Interviewer: The target is a bacterial cytochrome c: MTRHVVTLALLLASPLAFAQDQGKALYTANCMACHGAKGDGNGPAAIALDPKPRSFSDAAFWEGKTNEDIKKVIKTGKPGTAMAPFPQLSDADVAALTTYLRTFEPKP

The starting nanobody, numbered sequentially, is: QVQLQESGGGLVQAGGSLRLSCVASGRTPENNSKVWFRQAPGKERKFVAAIMAFRTIYAESVKGRFTISRDNAKNTVHLQMNSLKPEDTAVYYCHSDGGLDDEEYWGKGTQVTVSS

Predicted starting complex, target first:
Amino acid sequence: MTRHVVTLALLLASPLAFAQDQGKALYTANCMACHGAKGDGNGPAAIALDPKPRSFSDAAFWEGKTNEDIKKVIKTGKPGTAMAPFPQLSDADVAALTTYLRTFEPKP
Amino acid sequence: QVQLQESGGGLVQAGGSLRLSCVASGRTPENNSKVWFRQAPGKERKFVAAIMAFRTIYAESVKGRFTISRDNAKNTVHLQMNSLKPEDTAVYYCHSDGGLDDEEYWGKGTQVTVSS
């Protein structure tokens, strides 16, 4: 009697696809209410904020910006604004979020 | 799909309190943002308060009087409204993003009427 060996194929999400889903989930939970689903600084809470939230759709914002610059703003915030630090986010969370924010950068 | 249902509205005297609830049904991420808006007759919909994973934000006109909170076990967001004023009279709407699906969802609203 042959028993069927059910090979459990672990479908490992690719590292890139997993990181993009994680980054988008973090953006939705922490950023979208202010920065908007399109990253344009026009989220539903943006009207309550002065200065207005940063638009990630603005090509000028991205000029000269490194990933480390983006991670620093997420970790430390921008003093004098509503963009408070996110100490609850791990380094891996901040990296995934930064990768997701890059998807808003306009392409030439 | 996500459906949002507001409750807790009613008629109240100025200075009184009401507690609004927004119950989400369907596929709802626990940490997605929820936003309260209000719309007075003949006026545009105005932001009231938002709750995110680690932040709350209030319109200046309601700071110190309104408190937004979340009960993830019941998929419910609350708006505690104290020291109500006649200018708080409006239909109050709950708004949610759908997390990863890029959809936005609105409730049908609950009427709040504050008499002088």

Designer: Every structure and binding outcome here is a computed prediction, not a measurement.

Interviewer: The first trial makes the binder replacements S33Q and R55M. Ser33 grazes the target's Thr28 and Ala33, while Arg55 hydrogen-bonds to its Pro85 backbone. Do they render the binder less effective?

Designer: Yes, less effective, as predicted. Gln33 contacts target Met32 and bonds to the Ala33 backbone, but Met55 only brushes Ala82. Losing arginine's hydrogen bond may outweigh the gain.

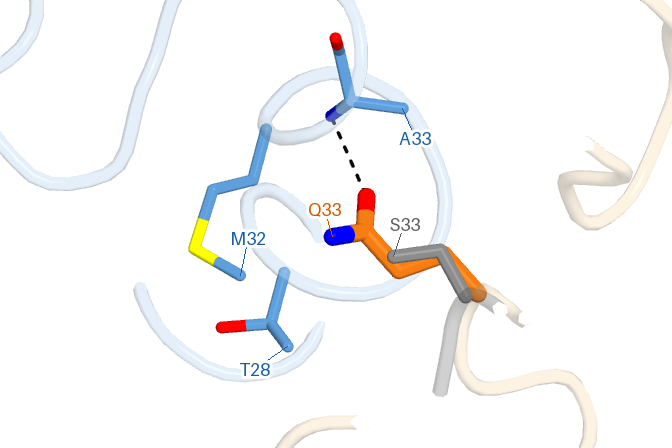
S33Q near target Thr28, Met32 and Ala33, with the old side chain gray, the new orange and the target blue. These views use one predicted model apiece and draw its polar contacts as dashes; some don't hold up in repeat predictions, and the text doesn't count them.

Interviewer: In CDR3, His95 skims target Pro44, and Gly99 skims Lys24 and Thr28. Is H95V with G99N worth pursuing?

Designer: No, predicted binding is far worse. No reliable pose emerges, so contacts cannot explain why.

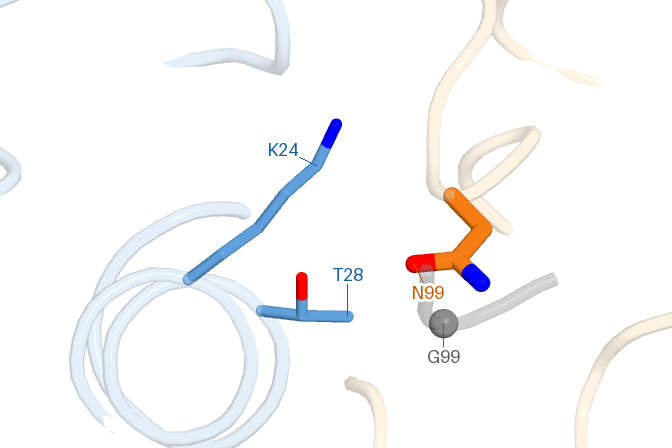
G99N near target Lys24 and Thr28.

Interviewer: Phe54 in CDR2 rests against target Asn30 and Gln88. Should F54W, with G99N again, go into affinity maturation?

Designer: No, the pair seems to undermine modelled binding severely, leaving placement uncertain. Both G99N trials suggest the loop may need glycine's flexibility, but neither isolates it.

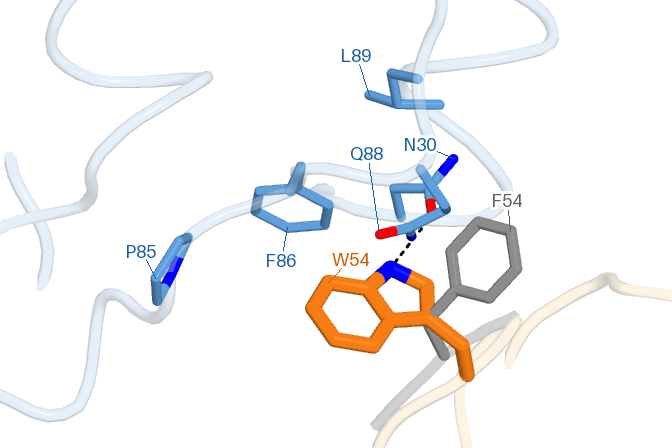
F54W near target Asn30, Phe86 and Gln88.

Interviewer: Asp97 touches target Met32, and Asp102 forms a salt bridge with Lys24. Could D97N and D102Y cost some grip?

Designer: No, the predicted grip stays about the same, and the parent sequence stands. Asn97 keeps Met32, while Tyr102 lies against Lys24, which binder Leu100 stops packing against. The salt bridge looks dispensable here.

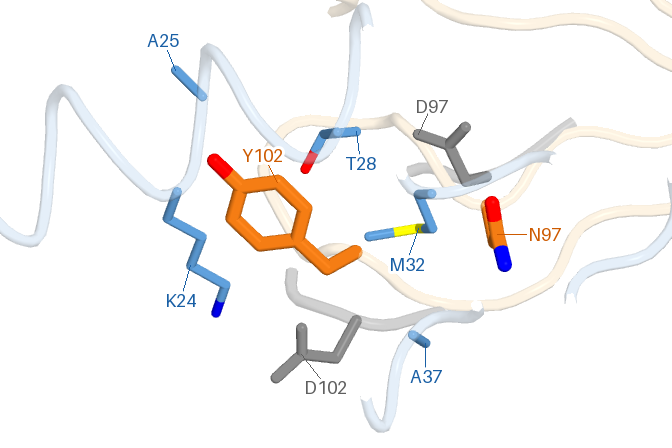
D102Y and D97N near target Lys24 and Met32.

Interviewer: What verdict would you give F54H with D102G, altering the target Asn30 and Gln88 contacts and that salt bridge?

Designer: Unfavourable; predicted binding goes down. Without a dependable pose, the cause stays unclear.

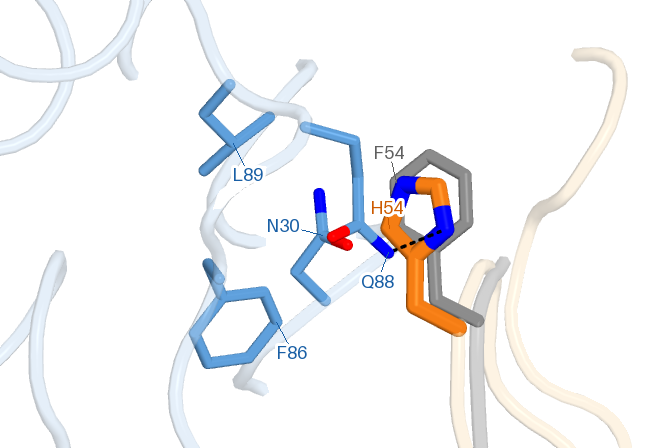
F54H near target Asn30 and Gln88.

Interviewer: Asn31 in CDR1 grazes target Ala29, and Ala53 in CDR2 sits against it, bonded backbone to backbone. Do N31Y and A53Q make the binder less effective?

Designer: No, the prediction is more effective, and this becomes the parent sequence. Tyr31 still only grazes Ala29. Gln53 keeps the backbone bond and adds packing and a hydrogen bond with target Asn30, plausibly the source of the gain.

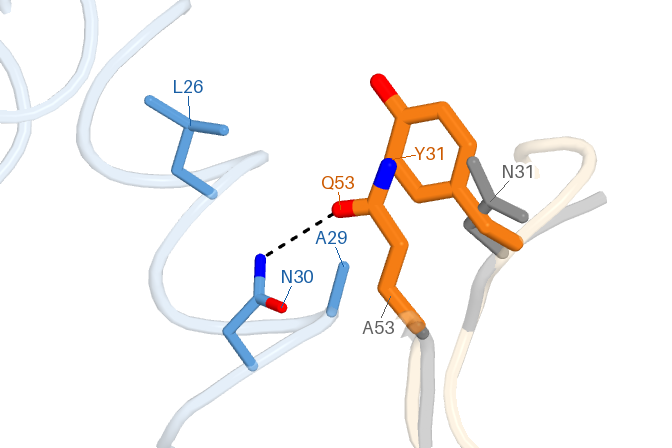
A53Q and N31Y near target Ala29 and Asn30.

Interviewer: With Gln53 holding target Ala29 and Asn30, and Asp102 bridging to Lys24, is Q53M plus D102Y worth pursuing?

Designer: No, it is expected to bind worse. Tyr102 reaches target Lys24, Met32 and Ala37 and bonds to the target's Tyr100. Met53 packs much like glutamine but loses the Asn30 hydrogen bond, suggesting that the amide matters.

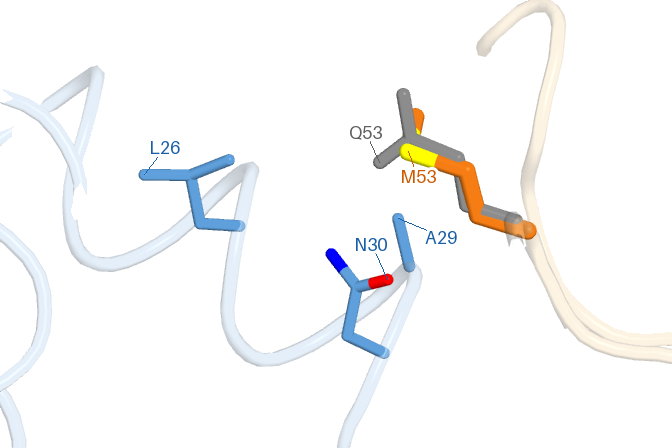
Q53M near target Ala29 and Asn30.

Interviewer: Phe54 contacts target Asn30 and Gln88. Arg55 now bonds to the Ala84 and Pro85 backbone and leans on Ala84 and Phe86. Should F54H and R55N go into maturation?

Designer: No, predicted binding suffers badly. His54 bonds to Gln88 but leaves Asn30, and Asn55 scarcely meets Ala82. Asparagine is probably too short to reach the backbone as arginine does.

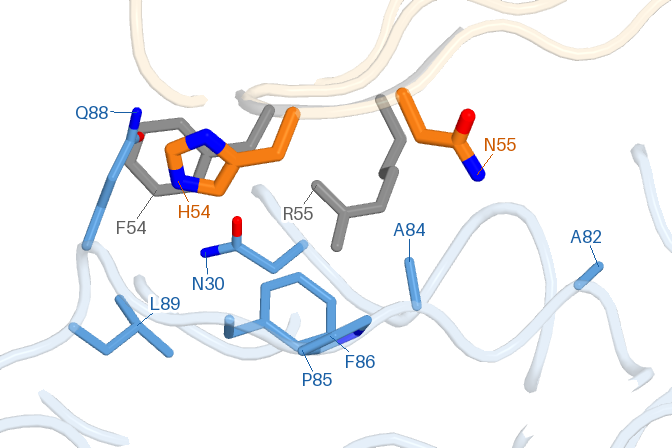
F54H and R55N near target Asn30, Ala82, Ala84 and Gln88.

Interviewer: Ser33 now bonds to the target's Thr28 backbone, and Asp97 touches Met32. Could S33P and D97N loosen the grip?

Designer: No, the modelled grip tightens, and both enter the parent sequence. Pro33 trades the bond for packing against Thr28 and Met32, while Asn97 retains Met32. Proline may stiffen CDR1, and a neutral amide may suit the greasy methionine.

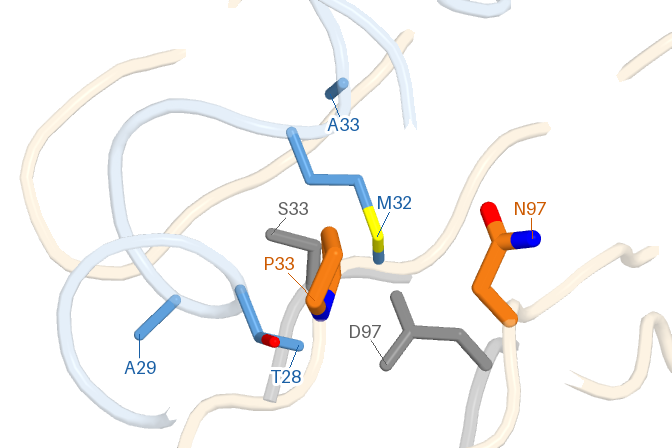
S33P and D97N near target Thr28 and Met32.

Interviewer: Arg27 makes no lasting target contact, and Val35 touches target Pro44. What is your verdict on R27I with V35F?

Designer: Favourable; predicted binding goes up, and both are carried forward. Ile27 stays clear of the target, while Phe35 spans Ala33 and Pro44, probably filling space that valine leaves. Binder Met52 loses target Cys34, and Arg55 swaps Ala84 for a bond to the Ala82 backbone.

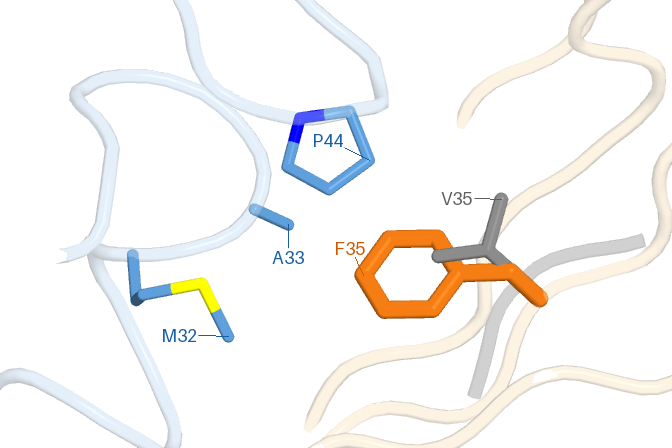
V35F near target Ala33 and Pro44.

Interviewer: Phe35 covers target Ala33 and Pro44, while Asp102 now only skims Lys24. Do F35V and D102A render the binder less effective?

Designer: Yes, by the prediction. Val35 loses Ala33, and Ala102 brushes Ala37. Binder Met52 and Arg55 recover target Cys34 and Ala84, apparently without making up for the ring.

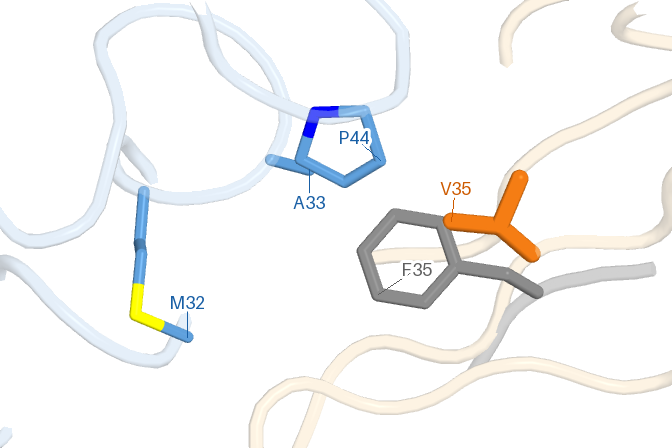
F35V near target Ala33 and Pro44.

Interviewer: Gln53 bonds to target Ala29 and Asn30, and Arg55 to the Ala82 backbone. Is Q53H with R55F worth pursuing?

Designer: No, computed binding is worse. His53 only grazes its partners, and Phe55 joins binder Phe54 against target Phe86. Aromatic packing seems a poor exchange for those hydrogen bonds.

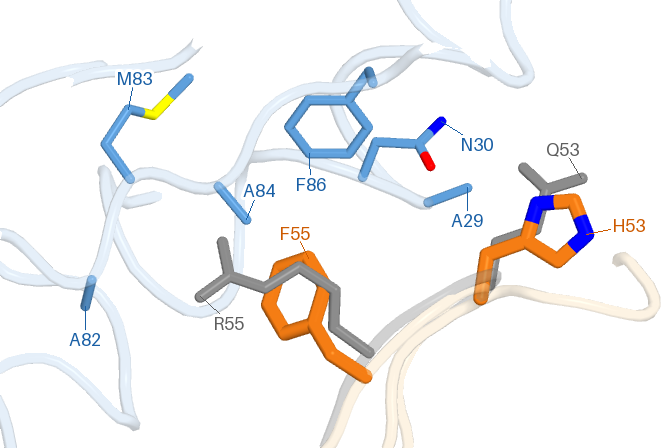
R55F and Q53H near target Asn30, Ala82 and Phe86.

Interviewer: Gln53 and Phe54 both engage target Asn30, besides Ala29 and Gln88 respectively. Should Q53T and F54L go into maturation?

Designer: No, they seem to undermine predicted binding. Thr53 hardly reaches Ala29, though binder Tyr31 moves against it, and Leu54 keeps only Gln88. These smaller side chains leave Asn30, a likely cause.

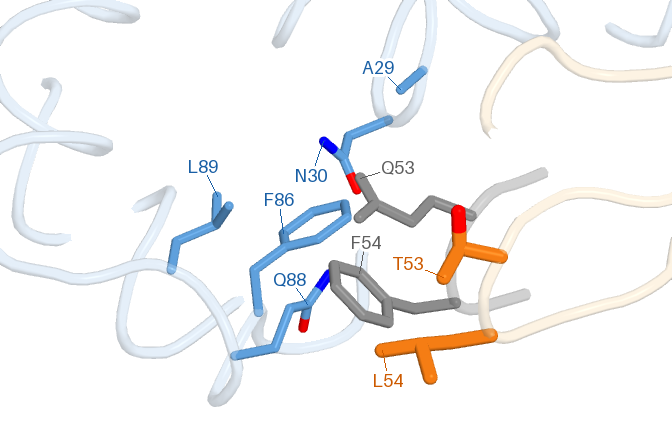
F54L and Q53T near target Ala29, Asn30 and Gln88.

Interviewer: Ile57 in CDR2 nestles against target Ala45 and Leu49, and Asn97 against Met32. Could I57F and N97G cost grip?

Designer: Yes, the modelled grip loosens. Phe57 exchanges Ala45 for Cys34, Gly97 barely reaches Met32, and binder Arg55 shifts to target Ala84 and Pro85. Either lost packing contact could be responsible.

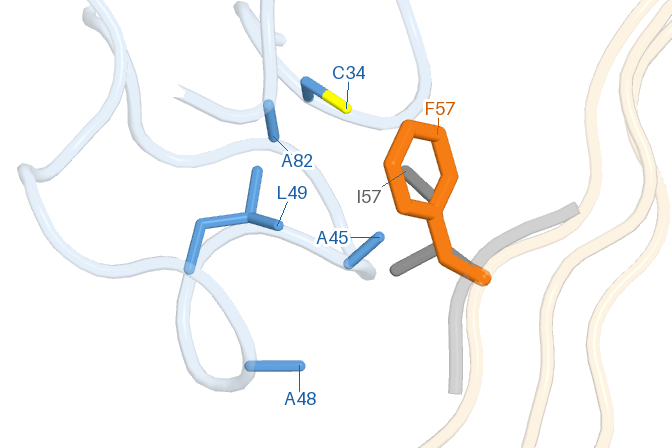
I57F near target Cys34, Ala45 and Leu49.

Interviewer: Tyr31 skims target Ala29, and Met52 lies against Ala33. Your verdict on Y31R with M52Y?

Designer: Unfavourable; predicted binding drops sharply. No trustworthy pose remains to show which replacement matters.

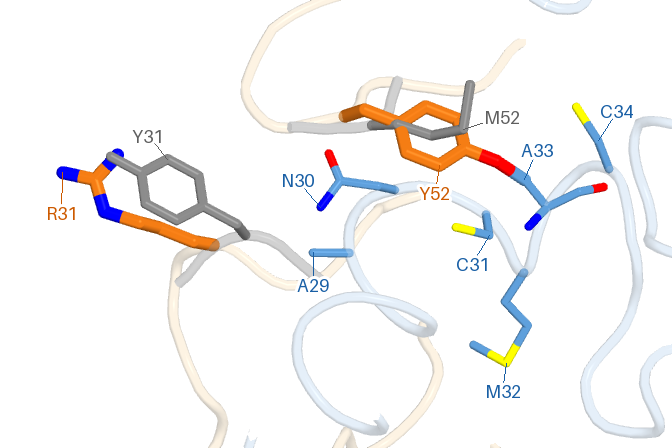
M52Y and Y31R near target Ala29 and Ala33.

Interviewer: Do F35V and D102G make the binder less effective, given Phe35 on target Ala33 and Pro44 and Asp102 skimming Lys24?

Designer: Yes, it is predicted to be less effective. Val35 again loses Ala33, Gly102 has no stable contact, and binder Ile57 leaves target Ala45. The repeat points to the ring's value, although both reversions also remove Asp102.

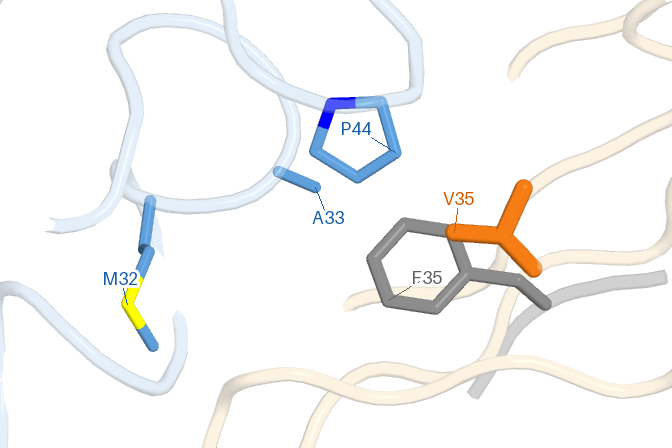
F35V near target Met32, Ala33 and Pro44.

Interviewer: Phe35 and Met52 share target Ala33, with Phe35 also on Pro44. Is F35L plus M52V worth pursuing?

Designer: No, expected binding is far worse. Leu35 keeps only Pro44, and Val52 meets Asn30 instead of Ala33. Binder Gln53 loses its Ala29 backbone bond, Pro33 loses Met32, and Phe54 loses Asn30. Shrinking both side chains may unseat the neighbouring loops.

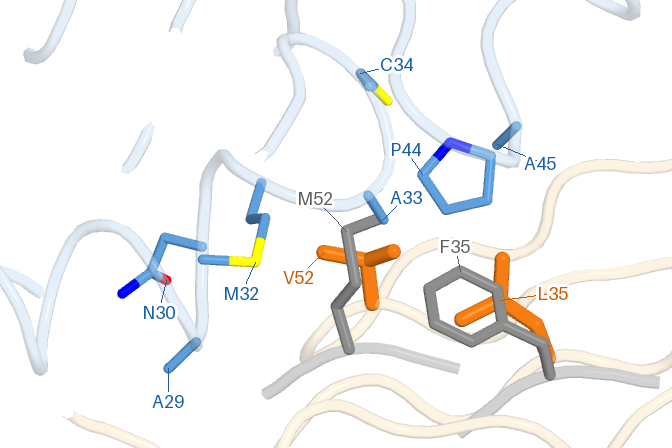
M52V and F35L near target Asn30, Ala33 and Pro44.

Interviewer: Which design is best overall?

Designer: The parent sequence carrying R27I, N31Y, S33P, V35F, A53Q and D97N has a confidently modelled interface and far better predicted binding than the start: QVQLQESGGGLVQAGGSLRLSCVASGITPEYNPKFWFRQAPGKERKFVAAIMQFRTIYAESVKGRFTISRDNAKNTVHLQMNSLKPEDTAVYYCHSNGGLDDEEYWGKGTQVTVSS

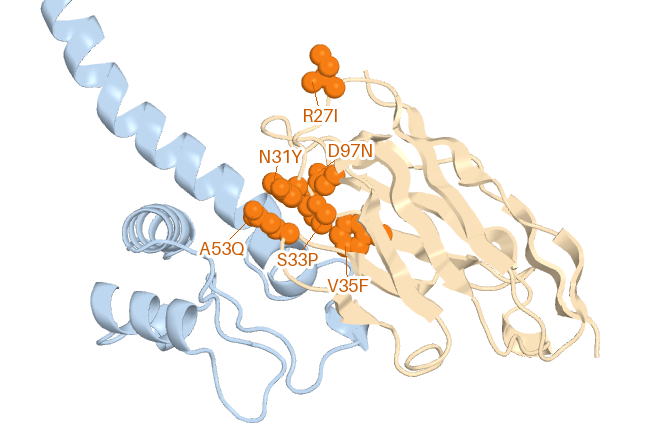
The final complex, with the target pale blue, the binder pale orange and changed side chains as orange spheres.

Interviewer: What does this target want from a binder?

Designer: The predictions favor nonpolar packing framed by hydrogen bonds, though paired replacements leave individual credit uncertain. Binder Phe35 and Met52 cover target Ala33, while Pro33 and Asn97 meet Met32. Framework Phe37 and Phe47, never varied, join Ile57 along the target's Pro44 to Leu49 stretch, and binder Leu100 holds Lys24.

In CDR2, they favor glutamine at 53 to bond with target Asn30, phenylalanine at 54 against Asn30 and Gln88, and arginine's long reach at 55 to the backbone near Ala82. They argue against removing those hydrogen bonds, shrinking 35 or 52, putting large rings at 52 or 57, or giving up glycine at 99.